Changing a nanobody against a bacterial DNA-binding transcriptional regulator

The target was a bacterial DNA-binding transcriptional regulator, possibly one domain of it: MKRLNRLVSLALLLSARRRLTADDAARHYGISVRTVYRDLSALEDAGFPLTGTPGDGYTLAEGAQLKGLAITPDEAEALVLAARIFQRDADDTLTNTLQGAVAKLESTLSIDARRRLKTHRATVRVASKKHEAGPLSLLLEAVHSRRVLRLTYDGINRGQTTERDVEPLGLLRIADSWMMPAWCRLRGEVRVFRSDRVRKAVPTGETFVEREGFTMADLVKRHAEEQAARRTA

The starting binder was a nanobody, numbered sequentially along its chain: QVQLVQSGGGLVQAGGSLRLSCAASVRLSSISLMGWYRQAPGKQRELVADIGGRGRTEYADSGKGRFTISRDNAKNTVYLQMNRLKPEDTAVYYCHAELLFDWMKEAWGQGTQVTVSS

Co-folded model of the target and the binder:
Amino acid sequence: MKRLNRLVSLALLLSARRRLTADDAARHYGISVRTVYRDLSALEDAGFPLTGTPGDGYTLAEGAQLKGLAITPDEAEALVLAARIFQRDADDTLTNTLQGAVAKLESTLSIDARRRLKTHRATVRVASKKHEAGPLSLLLEAVHSRRVLRLTYDGINRGQTTERDVEPLGLLRIADSWMMPAWCRLRGEVRVFRSDRVRKAVPTGETFVEREGFTMADLVKRHAEEQAARRTA
Amino acid sequence: QVQLVQSGGGLVQAGGSLRLSCAASVRLSSISLMGWYRQAPGKQRELVADIGGRGRTEYADSGKGRFTISRDNAKNTVYLQMNRLKPEDTAVYYCHAELLFDWMKEAWGQGTQVTVSS
């Protein structure tokens, strides 16, 4: 019984750490290093995919950390609530991805934990804002991959949209809106685009390199300097 | 709150000239784009001209060759010189600024009536 509890705990500890030495485990459980080696051997015999050596330490093989991940009901509830809040801003593609992730989380839970989550969904509500969402999933991907986007953008003249090619630099969540600073090729300036004003975004197939002095880090630094200057003025 | 204070405008005969001014409550270096839009009765607000922080200008076709936008950094002021005015230039003209370093805050002037009589 005591050893079984230690073996389960050791498996969870290996899942949580990048690398664990036998000495670390021995100190953690108050046991001999020899006992740790026997425990690791027992886990390997039981089918836990350990990799490593005594000198280098042990870890679970790549990908196995997702198998055997323990999610408590409270952790699952927090993630489900976060997903429900975030889908206010999400387009249909990102909403579908979030729903799939939630379903996978729920499938790994006990029946009692799933019942708690069902009760939580029935008693906690998040106001919808979906009709005002822009193509957030595409904007996120374009920022990450440095892809040039052709935007159809609903600017100052409501009902009149314009097209422009932009180099997306980042995304900011400000109040309840997503903002995308980007180099606007039409204007030759950095501009900030609201995601909920983007009517259409299409990758052009071109990638870009950030311009010196006009990176996202440069813009964040300049913003902080401008705010500080206004507080002292 | 950034404020844009417009001056100029009024009544002028066709072929005449007017100069619009727009003074900002912040340094022009804090503004990424500044310029004018206009709205004629029954029409949507449309760009007339703007000028970027690096001095690049853009003009709508309706005023190209007749209108000139410029800036005076010492006075925090942007000017629109409108020459060879036509009756179809009659509109309310609004100064507009985009504050890059305020993450998309836009500021608008109060509006100035320009009337071009035939």
């Amino acid at each position: 019984m005591k050893r079984l509890n230690r073996l389960v705990s050791l498996a969870l500890l290996l899942s949580a750490r990048r690398r664990l030495t036998a000495d670390d485990a021995a100190r953690h459980y108050g046991i001999s290093v020899r006992t740790v080696y026997r425990d690791l051997s027992a886990l390997e015999d039981a089918g836990f995919p350990l990799t490593g050596t005594p000198g280098d330490g042990y870890t679970l093989a790549e990908g196995a950390q997702l198998k055997g991940l323990a999610i408590t009901p409270d952790e699952a509830e927090a993630l489900v609530l976060a997903a429900r809040i975030f889908q206010r801003d999400a387009d249909d593609t990102l909403t579908n991805t979030l729903q799939g992730a939630v379903a996978k989380l729920e499938s790994t839970l006990s029946i009692d934990a799933r019942r708690r989550l069902k009760t939580h969904r029935a008693t906690v509500r998040v106001a919808s804002k979906k009709h005002e969402a822009g193509p957030l999933s595409l904007l996120l991907e374009a920022v990450h991959s440095r892809r040039v986007l052709r935007l159809t953008y609903d600017g100052i003249n409501r009902g009149q949209t314009t097209e422009r090619d932009v180099e997306p630099l980042g995304l900011l969540r400000i109040a309840d809106s997503w903002m995308m600073p980007a180099w606007c090729r039409l204007r030759g300036e950095v501009r900030v685009f609201r995601s909920d004003r983007v009517r259409k975004a299409v990758p052009t197939g071109e990638t870009f390199v950030e311009r010196e002095g006009f990176t996202m880090a440069d813009l964040v630094k300049r913003h902080a300097e401008e705010q500080a200057a206004r507080r002292t003025a | 709150q950034v404020q844009l204070v417009q001056s100029g405008g009024g009544l002028v005969q066709a072929g005449g000239s007017l100069r619009l001014s727009c003074a900002a409550s912040v340094r022009l270096s804090s503004i990424s784009l500044m310029g004018w839009y206009r709205q004629a009765p029954g029409k949507q607000r449309e760009l007339v001209a703007d000028i970027g922080g690096r001095g690049r200008t853009e003009y709508a076709d309706s005023g190209k060759g007749r209108f000139t936008i410029s800036r005076d950094n010492a006075k925090n002021t942007v000017y629109l010189q409108m020459n060879r005015l036509k009756p179809e230039d009659t509109a309310v003209y609004y100064c507009h600024a985009e504050l890059l370093f305020d993450w998309m805050k836009e500021a608008w002037g109060q509006g100035t009536q320009v009337t071009v009589s035939s």

All structures and binding outcomes here were computed, not measured.

The first step made two changes, S32R and F101D, to the starting binder, which served as the template. Binder S32 had grazed target E189 and V190, while F101 had rested against R222 and E226 and hydrogen-bonded through its backbone to H223. The resulting complex was predicted to be far looser than the template's. No reliable pose emerged. Losing nonpolar packing at 101 may have hurt, but neither change was tested alone.

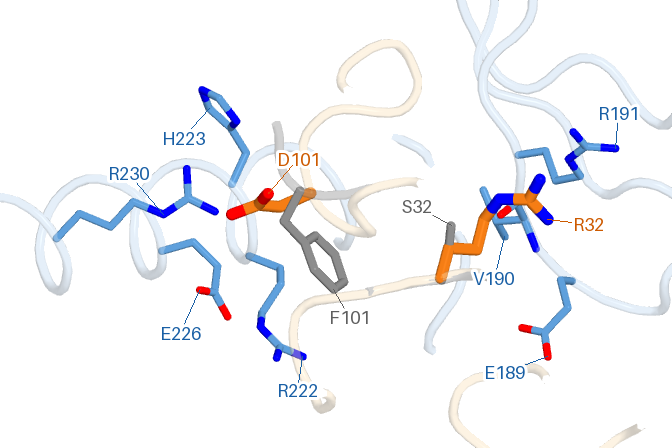
Binder S32R and F101D on the template's pose near target E189, V190, R222 and E226, with old side chains gray, new ones orange and target residues blue. In every panel, a dashed line is a polar contact in that particular model; some don't hold up in repeat predictions, and the text doesn't count them.

E58D shortened a binder CDR2 glutamate that had packed and formed a salt bridge with target R187. The variant was expected to bind about as well, and the template stayed. D58 kept the bridge without the packing, suggesting that the packing mattered little.

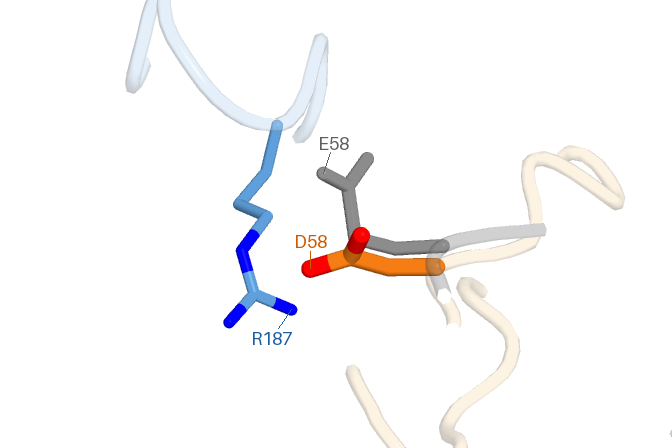
Binder E58D beside target R187.

Next came W103F in CDR3. The binder's tryptophan had nestled among target L172, I174, P181, L219, V220 and H223, hydrogen-bonding to the histidine. The predicted call was reduced binding. The variant could not be placed confidently. Phenylalanine, smaller and lacking the ring NH, probably suited this largely hydrophobic pocket less well.

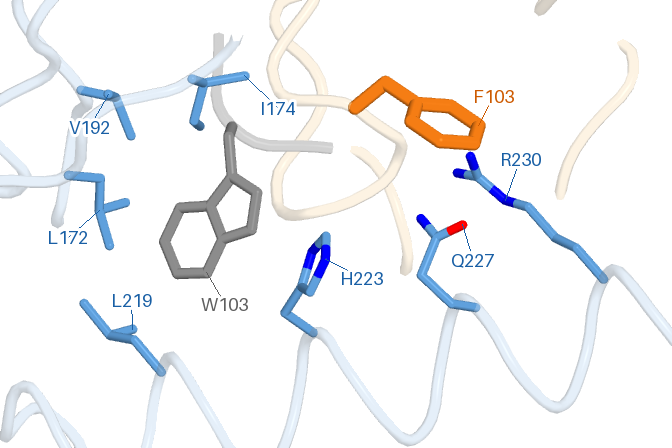
Binder W103F on the template's pose near target L172, I174, L219 and H223.

E106W replaced a binder CDR3 glutamate that had formed a salt bridge with target R197. The modelled complex was about as tight as with the template, which was retained. W106 lay against target M179 instead, so new packing may have offset the lost bridge.

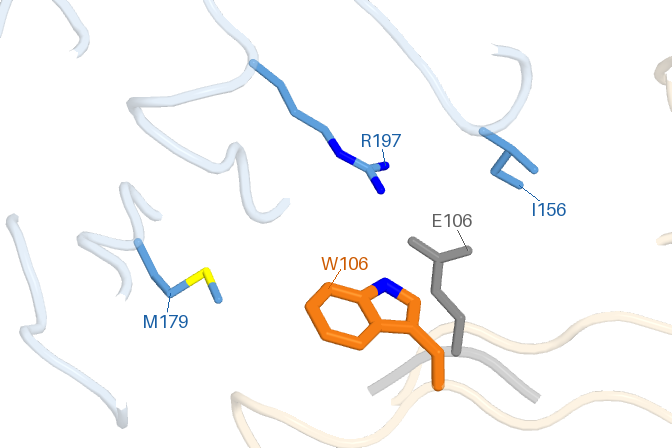
Binder E106W near target I156, M179 and R197.

E98Y removed another CDR3 charge, the binder's salt-bridge partner for target R191. The change was predicted to leave the binder far less able to bind. Its pose was uncertain, but a bulky, neutral ring was presumably a poor partner for arginine here.

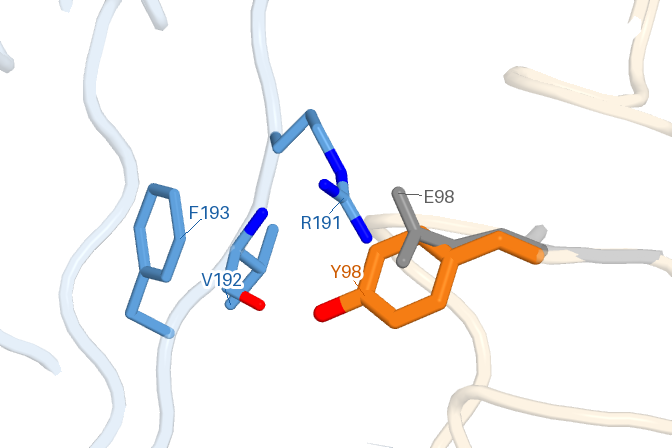
Binder E98Y on the template's pose near target R191, V192 and F193.

In CDR1, S30E replaced a binder serine that had hydrogen-bonded to target E226. The prediction was sharply reduced binding. No dependable pose was found, plausibly because two negative charges would have been brought together.

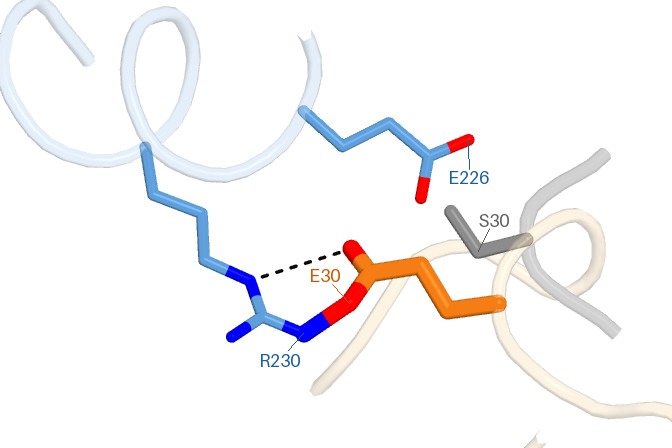
Binder S30E near target E226 and R230.

The next step paired S32K with E98Y, altering the binder's faint contact with target E189 and V190 and its bridge to R191. The complex was computed to be much looser than the template's. It had no trustworthy pose. Since E98Y alone had behaved similarly, the lysine's effect could not be judged.

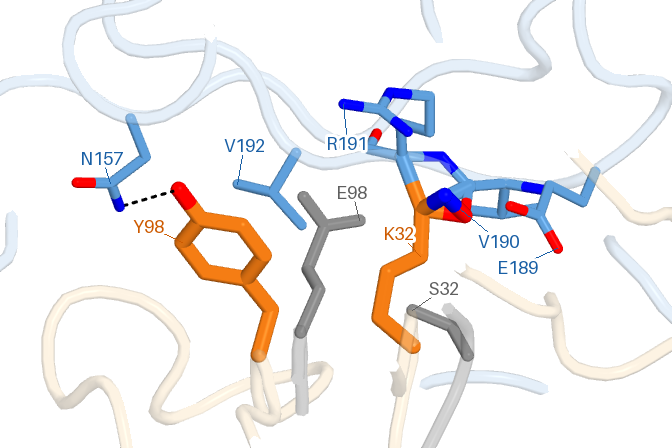
Binder S32K and E98Y near target E189, V190 and R191.

L100F enlarged a binder CDR3 leucine that had leaned on target V190. This variant was expected to be less able to bind. Its placement was unresolved, though the rigid ring may have been too large for the space.

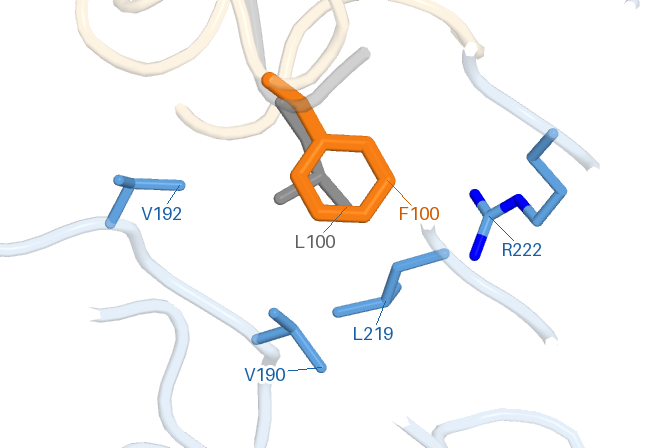
Binder L100F near target V190, V192, L219 and R222.

G52D and E58L came together in CDR2, where binder G52 had brushed target E189 and E58 had paired with R187. The predicted call was a large loss of binding. No reliable contacts could be read. An acid near E189 and the removal of a salt bridge were both possible causes.

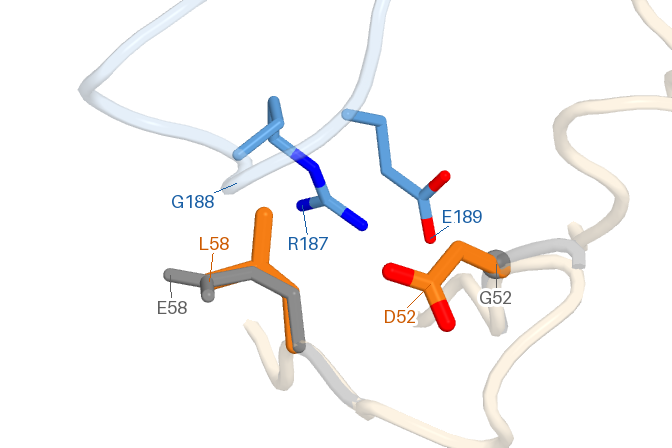
Binder G52D and E58L on the template's pose near target R187, G188 and E189.

G52N then put a neutral side chain at the same binder position beside target E189. The complex was predicted to be looser than the template's. The pose was again uncertain, and the position may have needed glycine's small size or backbone freedom.

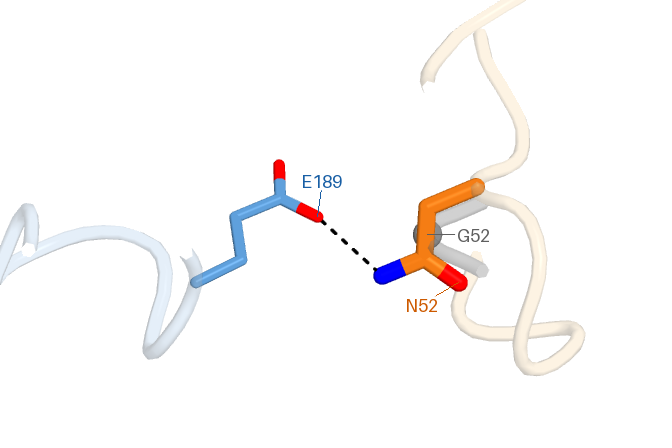
Binder G52N beside target E189.

F101L returned to the binder ring that had rested against target R222 and E226. The variant was predicted to be far better able to bind, and it became the template. L101 kept those contacts and the backbone hydrogen bond to target H223, adding packing against H223 and a backbone bond to Q227. Elsewhere, binder S29 gained a backbone bond to target R222 and binder L33 met target R187. Binder S30 traded its bond to E226 for packing, and binder D102 lost its bond to Q227. Leucine probably let the loops settle more snugly against this target helix while staying nonpolar.

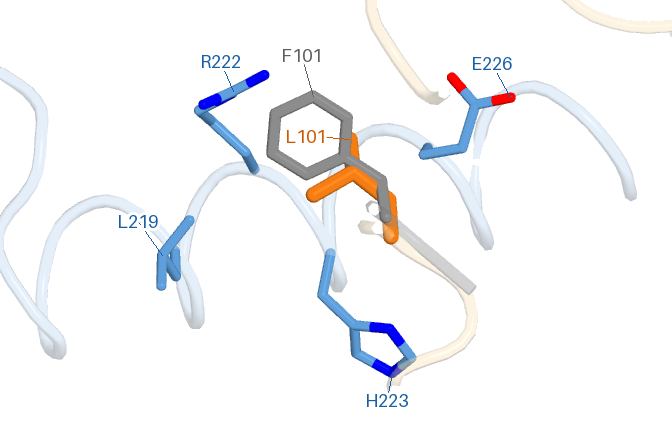
Binder F101L near target L219, R222, H223 and E226.

On this template, I51L altered a binder CDR2 residue that had only skimmed target R187. The computed result was reduced binding. L51 made the same faint contact, so the interface offered no explanation.

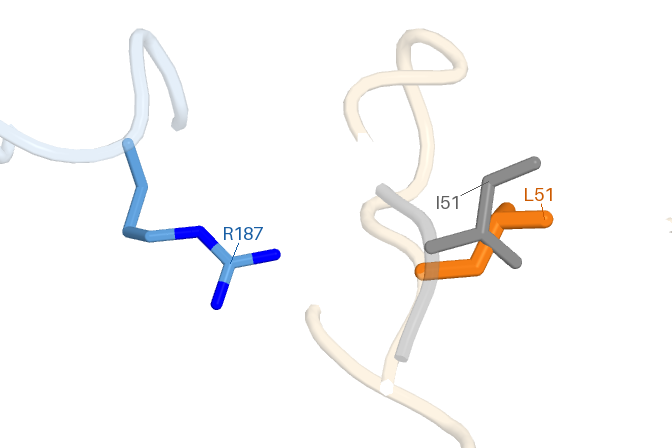
Binder I51L near target R187.

L33T and R56N were tried together. Binder L33 had lain against target R187 and R191, while binder R56 had met R187 through packing and a backbone hydrogen bond. The modelled complex was far looser than the template's. It lacked a convincing pose. Shorter, polar side chains may have covered the target's arginines poorly, though their separate effects were unknown.

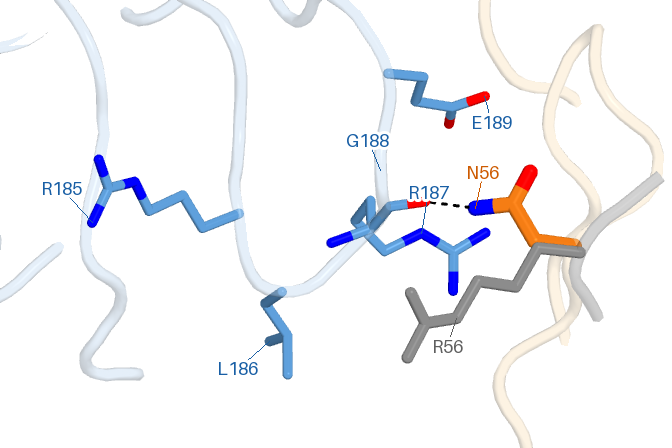
Binder R56N near target L186, R187 and G188.

E58N and M104G followed. In this template, binder E58 had packed against target R187 without a salt bridge, and binder M104 against target M179 and V192. The pair was expected to leave the binder better able to bind, and both changes joined the template. Each new residue made only light contact with its old partners. However, binder E98 gained a hydrogen bond to the backbone of target V192, D102 regained its bond to target Q227, and W103 reached target M216, while L33 left R187. Glycine may have let CDR3 seat better, but neither change could be credited alone.

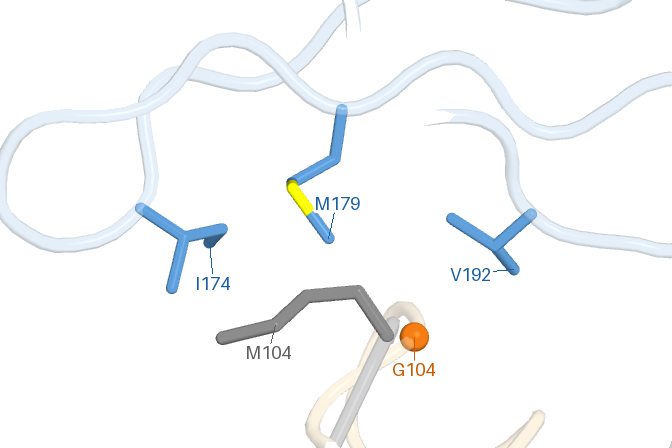
Binder M104G near target I174, M179 and V192.

G52K placed a lysine where the binder's glycine had lightly touched target R187 and E189. The predicted call was reduced binding. K52 pressed against R187, bringing like charges together. The salt bridge from binder D50 to R187 vanished, as did the bond from binder E98 to V192, and binder R56 now bonded to R187's backbone instead of through its own. Repulsion probably contributed, although the losses with every replacement at 52 suggested a general lack of room.

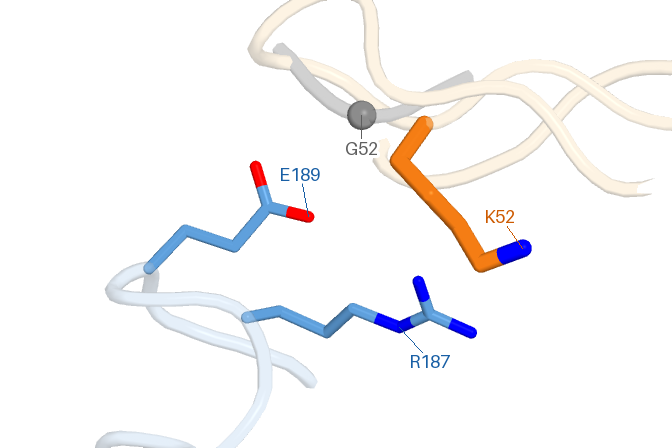
Binder G52K near target R187 and E189.

The best design carried E58N, F101L and M104G, and was predicted to bind far better than the start, with a confidently modelled interface: QVQLVQSGGGLVQAGGSLRLSCAASVRLSSISLMGWYRQAPGKQRELVADIGGRGRTNYADSGKGRFTISRDNAKNTVYLQMNRLKPEDTAVYYCHAELLLDWGKEAWGQGTQVTVSS

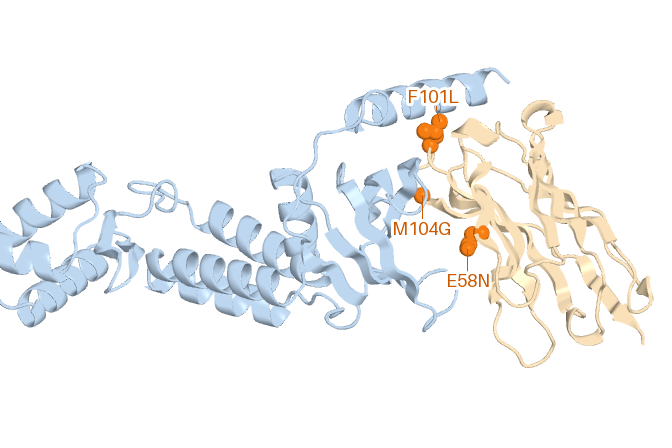
The final complex, with the target pale blue, the binder pale orange and the side chains changed from the start as orange spheres.

Overall, the predictions favored a hydrophobic CDR3 core of the right shape: tryptophan at binder 103 in the pocket around target L172, I174 and L219, and leucine rather than phenylalanine at binder 100 and 101. They also favored glutamate at 98, facing target R191. The final model had further salt bridges from binder R27, D50, D102 and E106 to target E226, R187, R230 and R197, respectively, although 106 also accepted tryptophan. Asparagine at 58 and glycine at 104 were favored as a pair.

The predictions argued against an acid at binder 30 near target E226, against replacing G52, and against leucine at 51. They also disfavored shortening L33 and R56 together around target R187, and introducing charges at 32 and 101 together.